User: The target is the mannose-specific IIA component of a phosphotransferase system from Lactobacillaceae.

Target sequence: MLGILVCTHGMAAKGMVNSAEMICGRQTNLRTVAFKNGETLDQLSENIKRQLNSLNSQQGTLILTDIKGGSPFNVLVGIILNNEQYQLITGVNLPMLLEALINRQQDGLIALTKKVLIAGHKGIYHYKFVNSKKLEEEF

Starting minibinder, 72 residues: NNDDEPLSPADERRLRAGSEYLMRKVMEDAARRGVPFDADAAMAFIVEVLDAAFPRKQIYRTLRQVVRELQA

Folding the sequences together gives this model.
Amino acid sequence: MLGILVCTHGMAAKGMVNSAEMICGRQTNLRTVAFKNGETLDQLSENIKRQLNSLNSQQGTLILTDIKGGSPFNVLVGIILNNEQYQLITGVNLPMLLEALINRQQDGLIALTKKVLIAGHKGIYHYKFVNSKKLEEEF
Amino acid sequence: NNDDEPLSPADERRLRAGSEYLMRKVMEDAARRGVPFDADAAMAFIVEVLDAAFPRKQIYRTLRQVVRELQA
């Protein structure tokens, strides 16, 4: 079973895992890291390394984070540099986390990463109001 | 991001901290692998990491300063 780490500014990671577990049940081999106000990058790095070390990583670890170029992302890039046992995705949302948790038993790290990316995009849907006048104008 | 916009003091600190951290990690990785450190390749890589958060011109300027300081 692949390990999963969710790392975000503040408590978003913990909240998202709570929501995911309401939907798909309690999960093992899953950790969170909050980047807290006042933490240095080295302090964040230590916390991330500690959580990564607590994961069973024999099959690899998928890492989900919030913002490309944010401090969590930069620190994660530095930690996993040139290590194929890790994959890192930004822009985490609940569809992504659910896809990862549900499919990590069947898929290897690379295949799961691709599915999680697809799920993240498919999970964002703009509800479109259907108006007969507007449909006629748009064809 | 507009390359000509000045960064806030907070953004300048975040850019500097991220740039220093990443450059140090790239230098450490090159040493671990026993390969020569390539400053230009390192800067190009780090720009790609940071360019969603900061203007590319500011990233390059900061990275040149960081490389000089880390190699001094």

What does the binding site look like?

Advisor: The target offers a hydrophobic patch of L41, F73, V75, V77 and L81, along with polar N74 and N82 and charged D42, K49 and K68. The binder covers it with helices 1 and 2. All structures and outcomes here are computed predictions, untested by experiment.

User: How does F45->L compare with the starting design?

Advisor: It probably matches it. On binder helix 2, F45 rests against target V77 and L81, whereas the smaller leucine only grazes L81. Binder V49 also gains contact with target N74. The aromatic ring seems dispensable, but nothing improves, so the start remains the current lead.

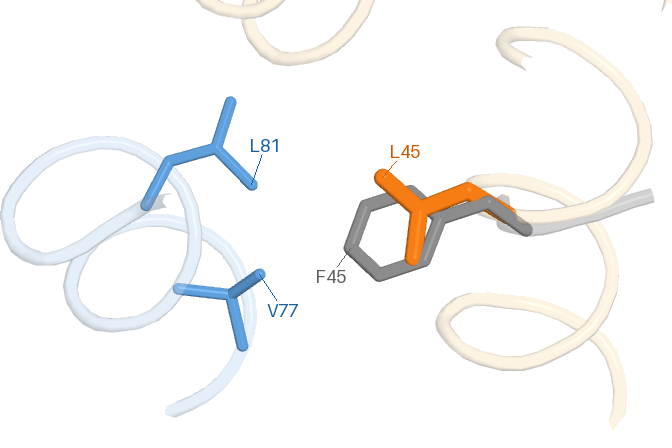
F45->L beside target V77 and L81, with the old side chain gray, the new one orange and target residues blue. In every panel, a dashed line is a polar contact in that particular model; some don't hold up in repeat predictions, and the text doesn't count them.

User: Would R24->F + K25->N be a step backward?

Advisor: Yes, predicted binding worsens. On binder helix 1, R24 forms a salt bridge with target D42, while K25 lies against target G78, near the like-charged K49. The mutant cannot be placed reliably. Losing the salt bridge is a plausible cost, but the two mutations' effects cannot be separated.

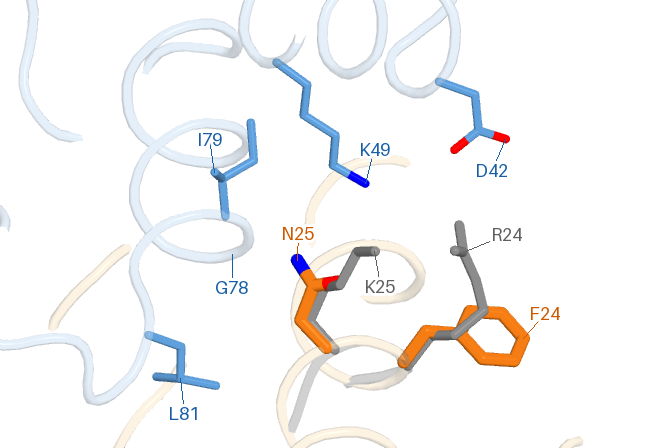
R24->F + K25->N laid onto the earlier design's pose, with target D42, K49, G78 and L81.

User: Does Y21->W + K25->E improve, impair or maintain binding?

Advisor: It likely impairs it, according to the prediction. Binder Y21, on helix 1, nestles among target L41, N74, V75 and G78 and hydrogen-bonds to the V75 backbone. The new contacts are uncertain. Glutamate should in principle suit the nearby target K49, and tryptophan may be too bulky, but either mutation could be responsible.

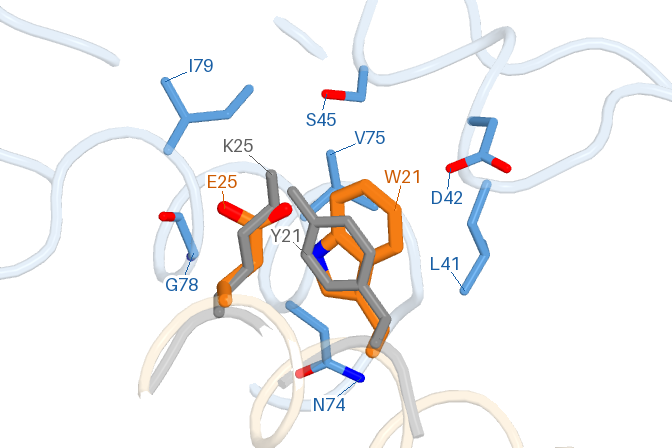
Y21->W + K25->E with target L41, N74, V75 and G78.

User: How does R33->Y fare against the current lead?

Advisor: It probably underperforms. Binder R33, on helix 1, only brushes target N82, and the tyrosine design has no dependable docked position. So slight an original contact does not explain the loss.

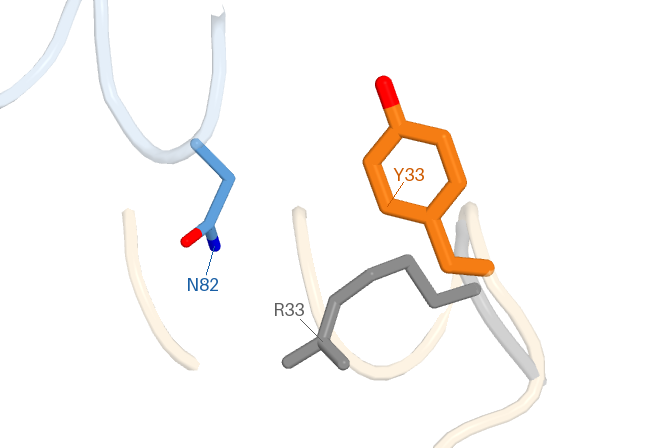
R33->Y laid onto the earlier design's pose, near target N82.

User: Would D29->E + V49->L set the binder back?

Advisor: No, the prediction is more like standing still. On binder helix 1, E29 still touches target L81 but lacks aspartate's hydrogen bond to N82. On helix 2, L49 covers target F73 and V77 as valine does. Binder Y21 also loses its hydrogen bond to target V75, while binder K25 is no longer close to target K49. These losses and reliefs may cancel. Neither mutation is kept.

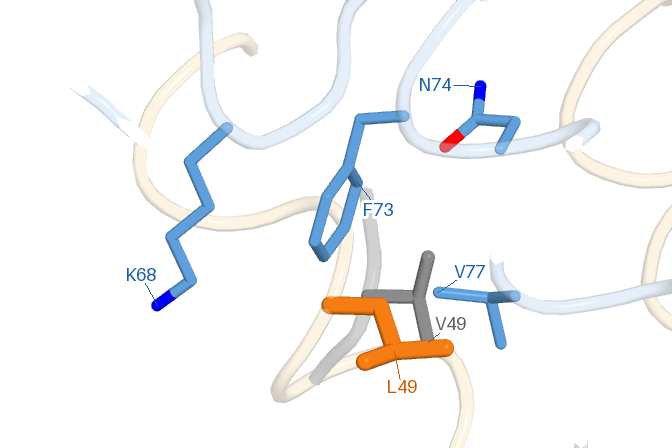
V49->L with target K68, F73, N74 and V77.

User: What is your estimate for L22->T?

Advisor: It likely impairs modelled binding. Binder L22, on helix 1, sits against target N74 and V77 in the middle of the site, and with threonine the binder's placement becomes uncertain. A shorter, more polar side chain presumably covers that surface poorly, and threonine is also less suited to a helix.

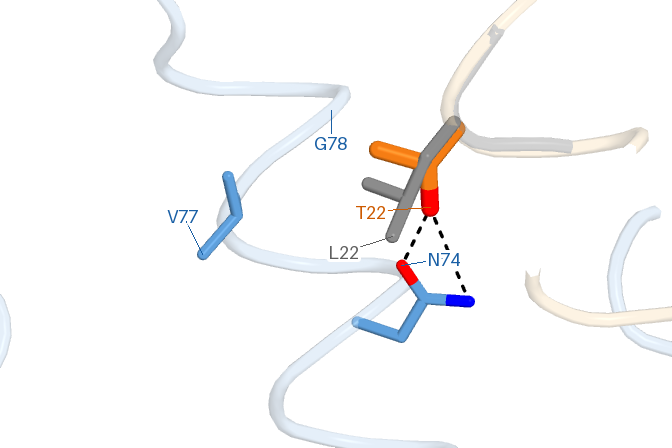
L22->T with target N74, V77 and G78.

User: How does E48->T measure up to the current lead?

Advisor: It probably outperforms it. This binder position on helix 2 hydrogen-bonds to target K68 through its backbone, which glutamate and threonine both do, so the contacts leave the gain unexplained. The design with E48->T becomes the current lead.

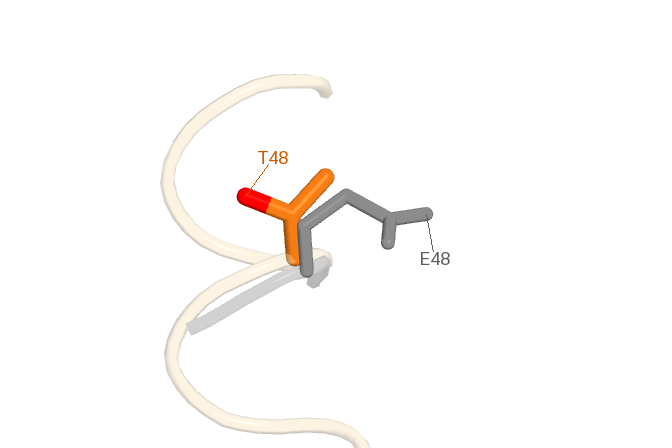
E48->T, with no target residue close enough to be drawn.

User: Is G18->M a step backward?

Advisor: Yes, binding is expected to worsen. Binder G18, on helix 1, scarcely reaches target L41, while methionine presses against L41 and N74. However, binder Y21 gains contact with target G78 at the expense of L41 and S45, including a hydrogen bond it makes to S45 in the current lead. The long side chain appears to make its contacts by displacing a neighbor.

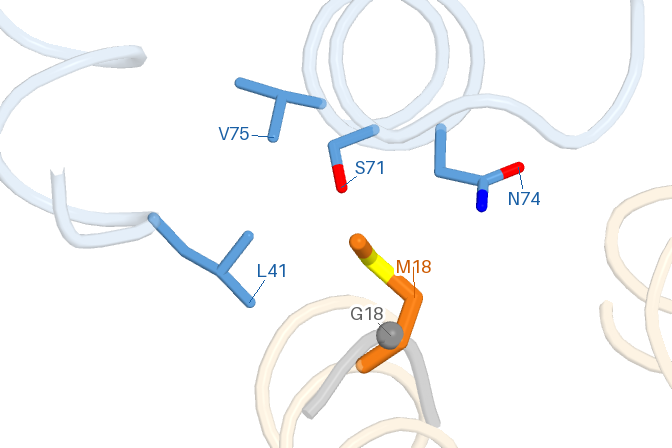
G18->M with target L41, S71, N74 and V75.

User: Would D29->T + R33->K help, hurt or change nothing?

Advisor: It likely hurts predicted binding, by a large margin. Binder D29 contacts target L81 and N82 and hydrogen-bonds to N82, which binder R33 only skims. The mutant has no trustworthy pose. Trading aspartate for a neutral, beta-branched residue is the more drastic change chemically, but this design isolates neither mutation.

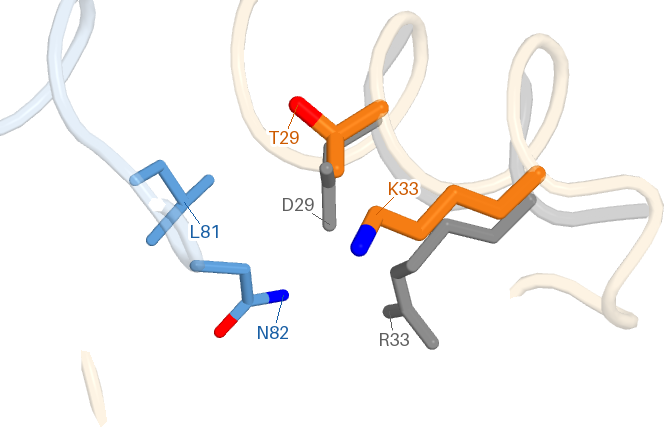
D29->T + R33->K with target L81 and N82.

User: How does Y21->F + L50->M compare with the current lead?

Advisor: It probably comes out ahead. Binder F21 keeps the ring against target L41, S45 and V75, although without the hydroxyl it gives up the hydrogen bonds to S45 and the V75 backbone. On helix 2, binder L50 lightly touches target N74, and M50 is just as marginal against G69 and N74. Binder A17 gains contact with target L41.

Those hydrogen bonds therefore seem unnecessary, though neither mutation can take the credit alone. Both join E48->T in the current lead.

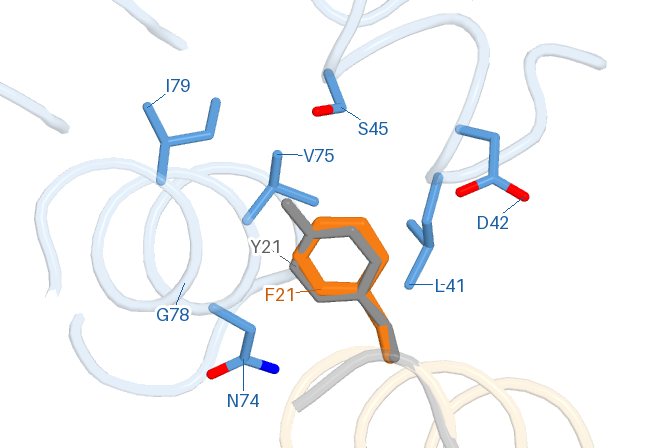
Y21->F with target L41, S45, V75 and their neighbors.

User: Would D29->V lose ground?

Advisor: Yes, predicted binding worsens sharply. Valine preserves the binder's contact with target L81 but cannot hydrogen-bond to N82. It also removes the charge and puts a beta-branched side chain in a helix, either of which may add to the cost.

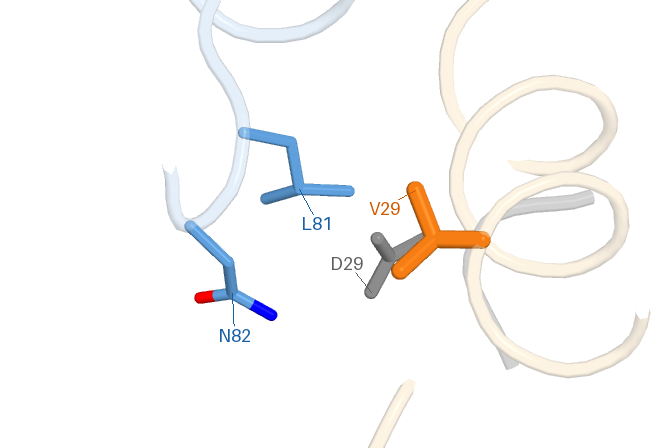
D29->V with target L81 and N82.

User: Does V49->A improve, impair or maintain binding?

Advisor: It is expected to impair it. Binder V49 fits against target F73, N74 and V77, while alanine makes only glancing contact with K68, G69, F73 and N74. Since leucine is tolerated here alongside D29->E, the position seems to need more hydrophobic bulk than a methyl group supplies.

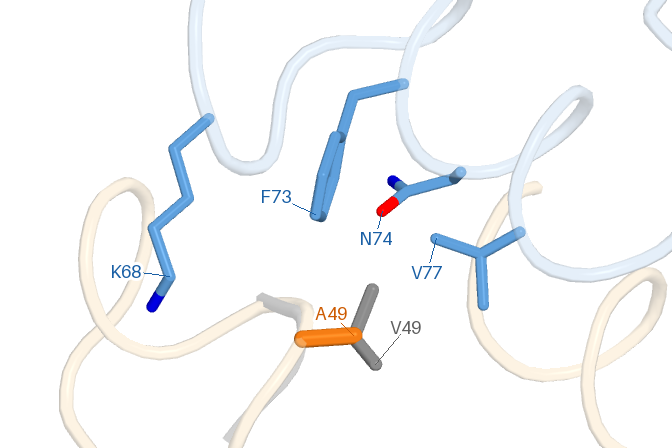
V49->A with target K68, F73, N74 and V77.

User: How does G18->D do against the current lead?

Advisor: It probably outperforms it. Where glycine hardly meets target L41 and N74, binder D18 lies against S71 and hydrogen-bonds to both S71 and N74, though binder A17 loses its contact with target L41. Given methionine's result, simply filling this space seems insufficient, whereas a short hydrogen-bond acceptor suits the target's hydroxyl and amide. G18->D is carried forward into the current lead.

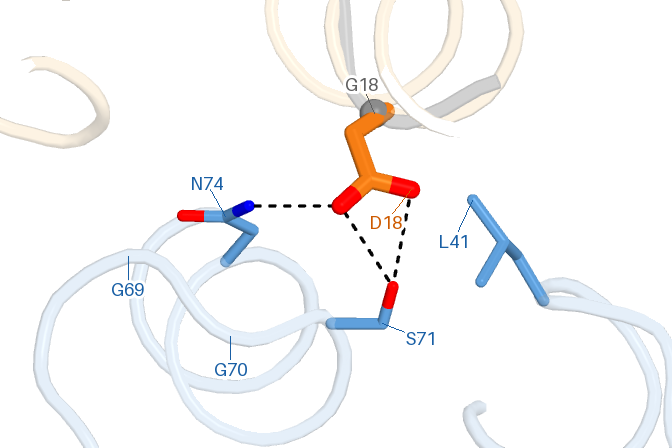
G18->D with target L41, G69, G70, S71 and N74.

User: Would D29->N be a step backward?

Advisor: Yes, modelled binding worsens. Asparagine is about the same size and still meets target L81, but the hydrogen bond to N82 disappears, and binder F45 loses its own contact with L81. Glutamate also lacks that bond yet holds level alongside V49->L, which suggests that the negative charge itself may matter.

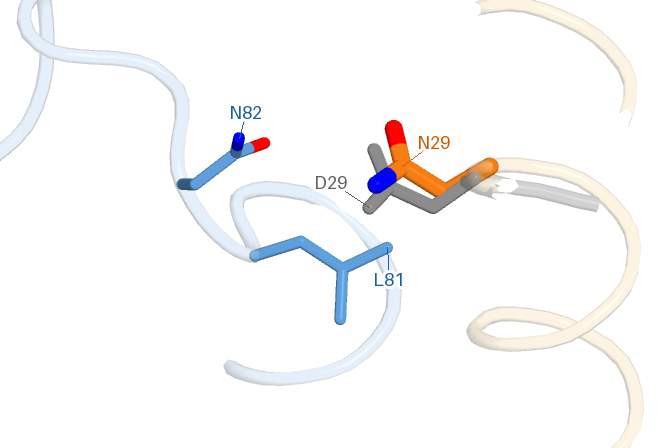
D29->N with target L81 and N82.

User: What do you expect from V26->N?

Advisor: It likely impairs predicted binding. Binder V26, on helix 1, only grazes target L81, and asparagine makes fuller contact with it, so lost contact is not the cause. A polar amide may be a poor partner for leucine, or may unsettle the binder's own fold.

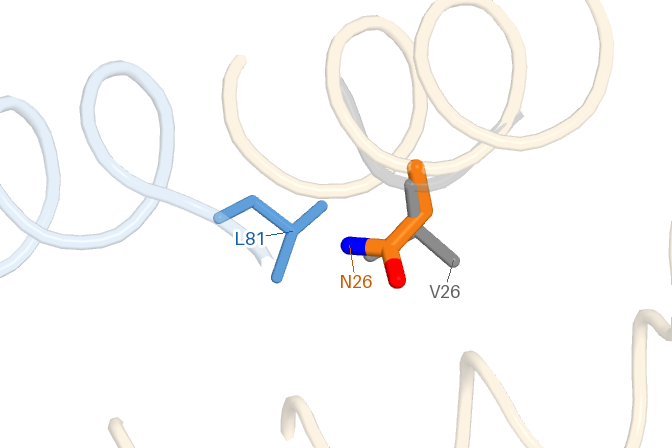
V26->N beside target L81.

User: How does V26->M compare with the current lead?

Advisor: It probably falls short. Methionine, like valine, makes only faint contact with target L81, so the interface offers no explanation. With both a polar and a longer hydrophobic replacement faring worse, valine's compact shape may be what suits this binder position.

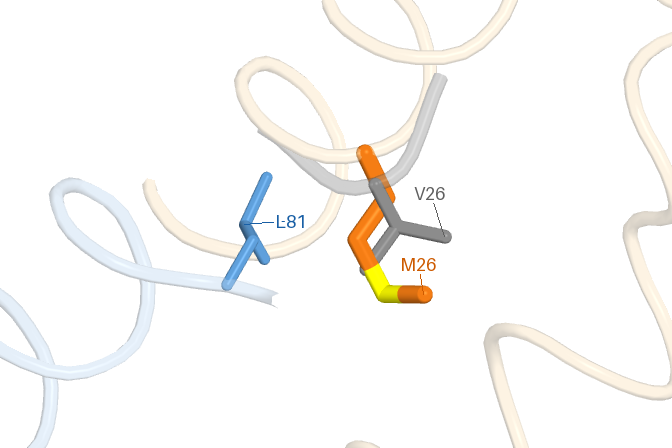
V26->M beside target L81.

User: Which design is best overall?

Advisor: The one carrying G18->D + Y21->F + E48->T + L50->M. It is predicted to be far better than the start, with a confidently modelled interface.

Its sequence: NNDDEPLSPADERRLRADSEFLMRKVMEDAARRGVPFDADAAMAFIVTVMDAAFPRKQIYRTLRQVVRELQA

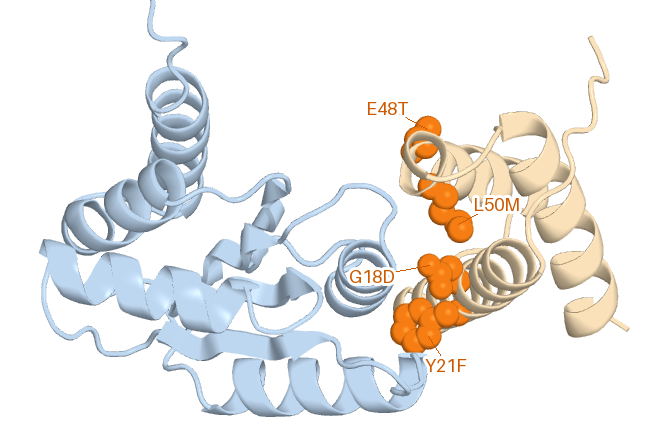
The whole final complex, with the target pale blue, the binder pale orange and side chains that differ from the start as orange spheres.

User: What does this target want from a binder?

Advisor: The predictions favor a hydrophobic center with polar partners around it. Binder F21 supplies a ring for target L41, S45 and V75, while binder L22 and V49 cover target N74 and V77, with V49 also reaching F73. Binder F45 meets target V77 and L81, though leucine does about as well.

Around that center, they favor aspartate at binder position 18, facing target S71 and N74, and at 29, facing target N82. Target K68 is held by a salt bridge from binder D51 and by the backbone of position 48, where threonine is preferred to glutamate.

On the binder, they disfavor shrinking L22 or V49, methionine at 18, neutral replacements for D29, asparagine or methionine at 26, and tyrosine at 33. R24->F + K25->N and Y21->W + K25->E are also best avoided, though only the pairs can be judged.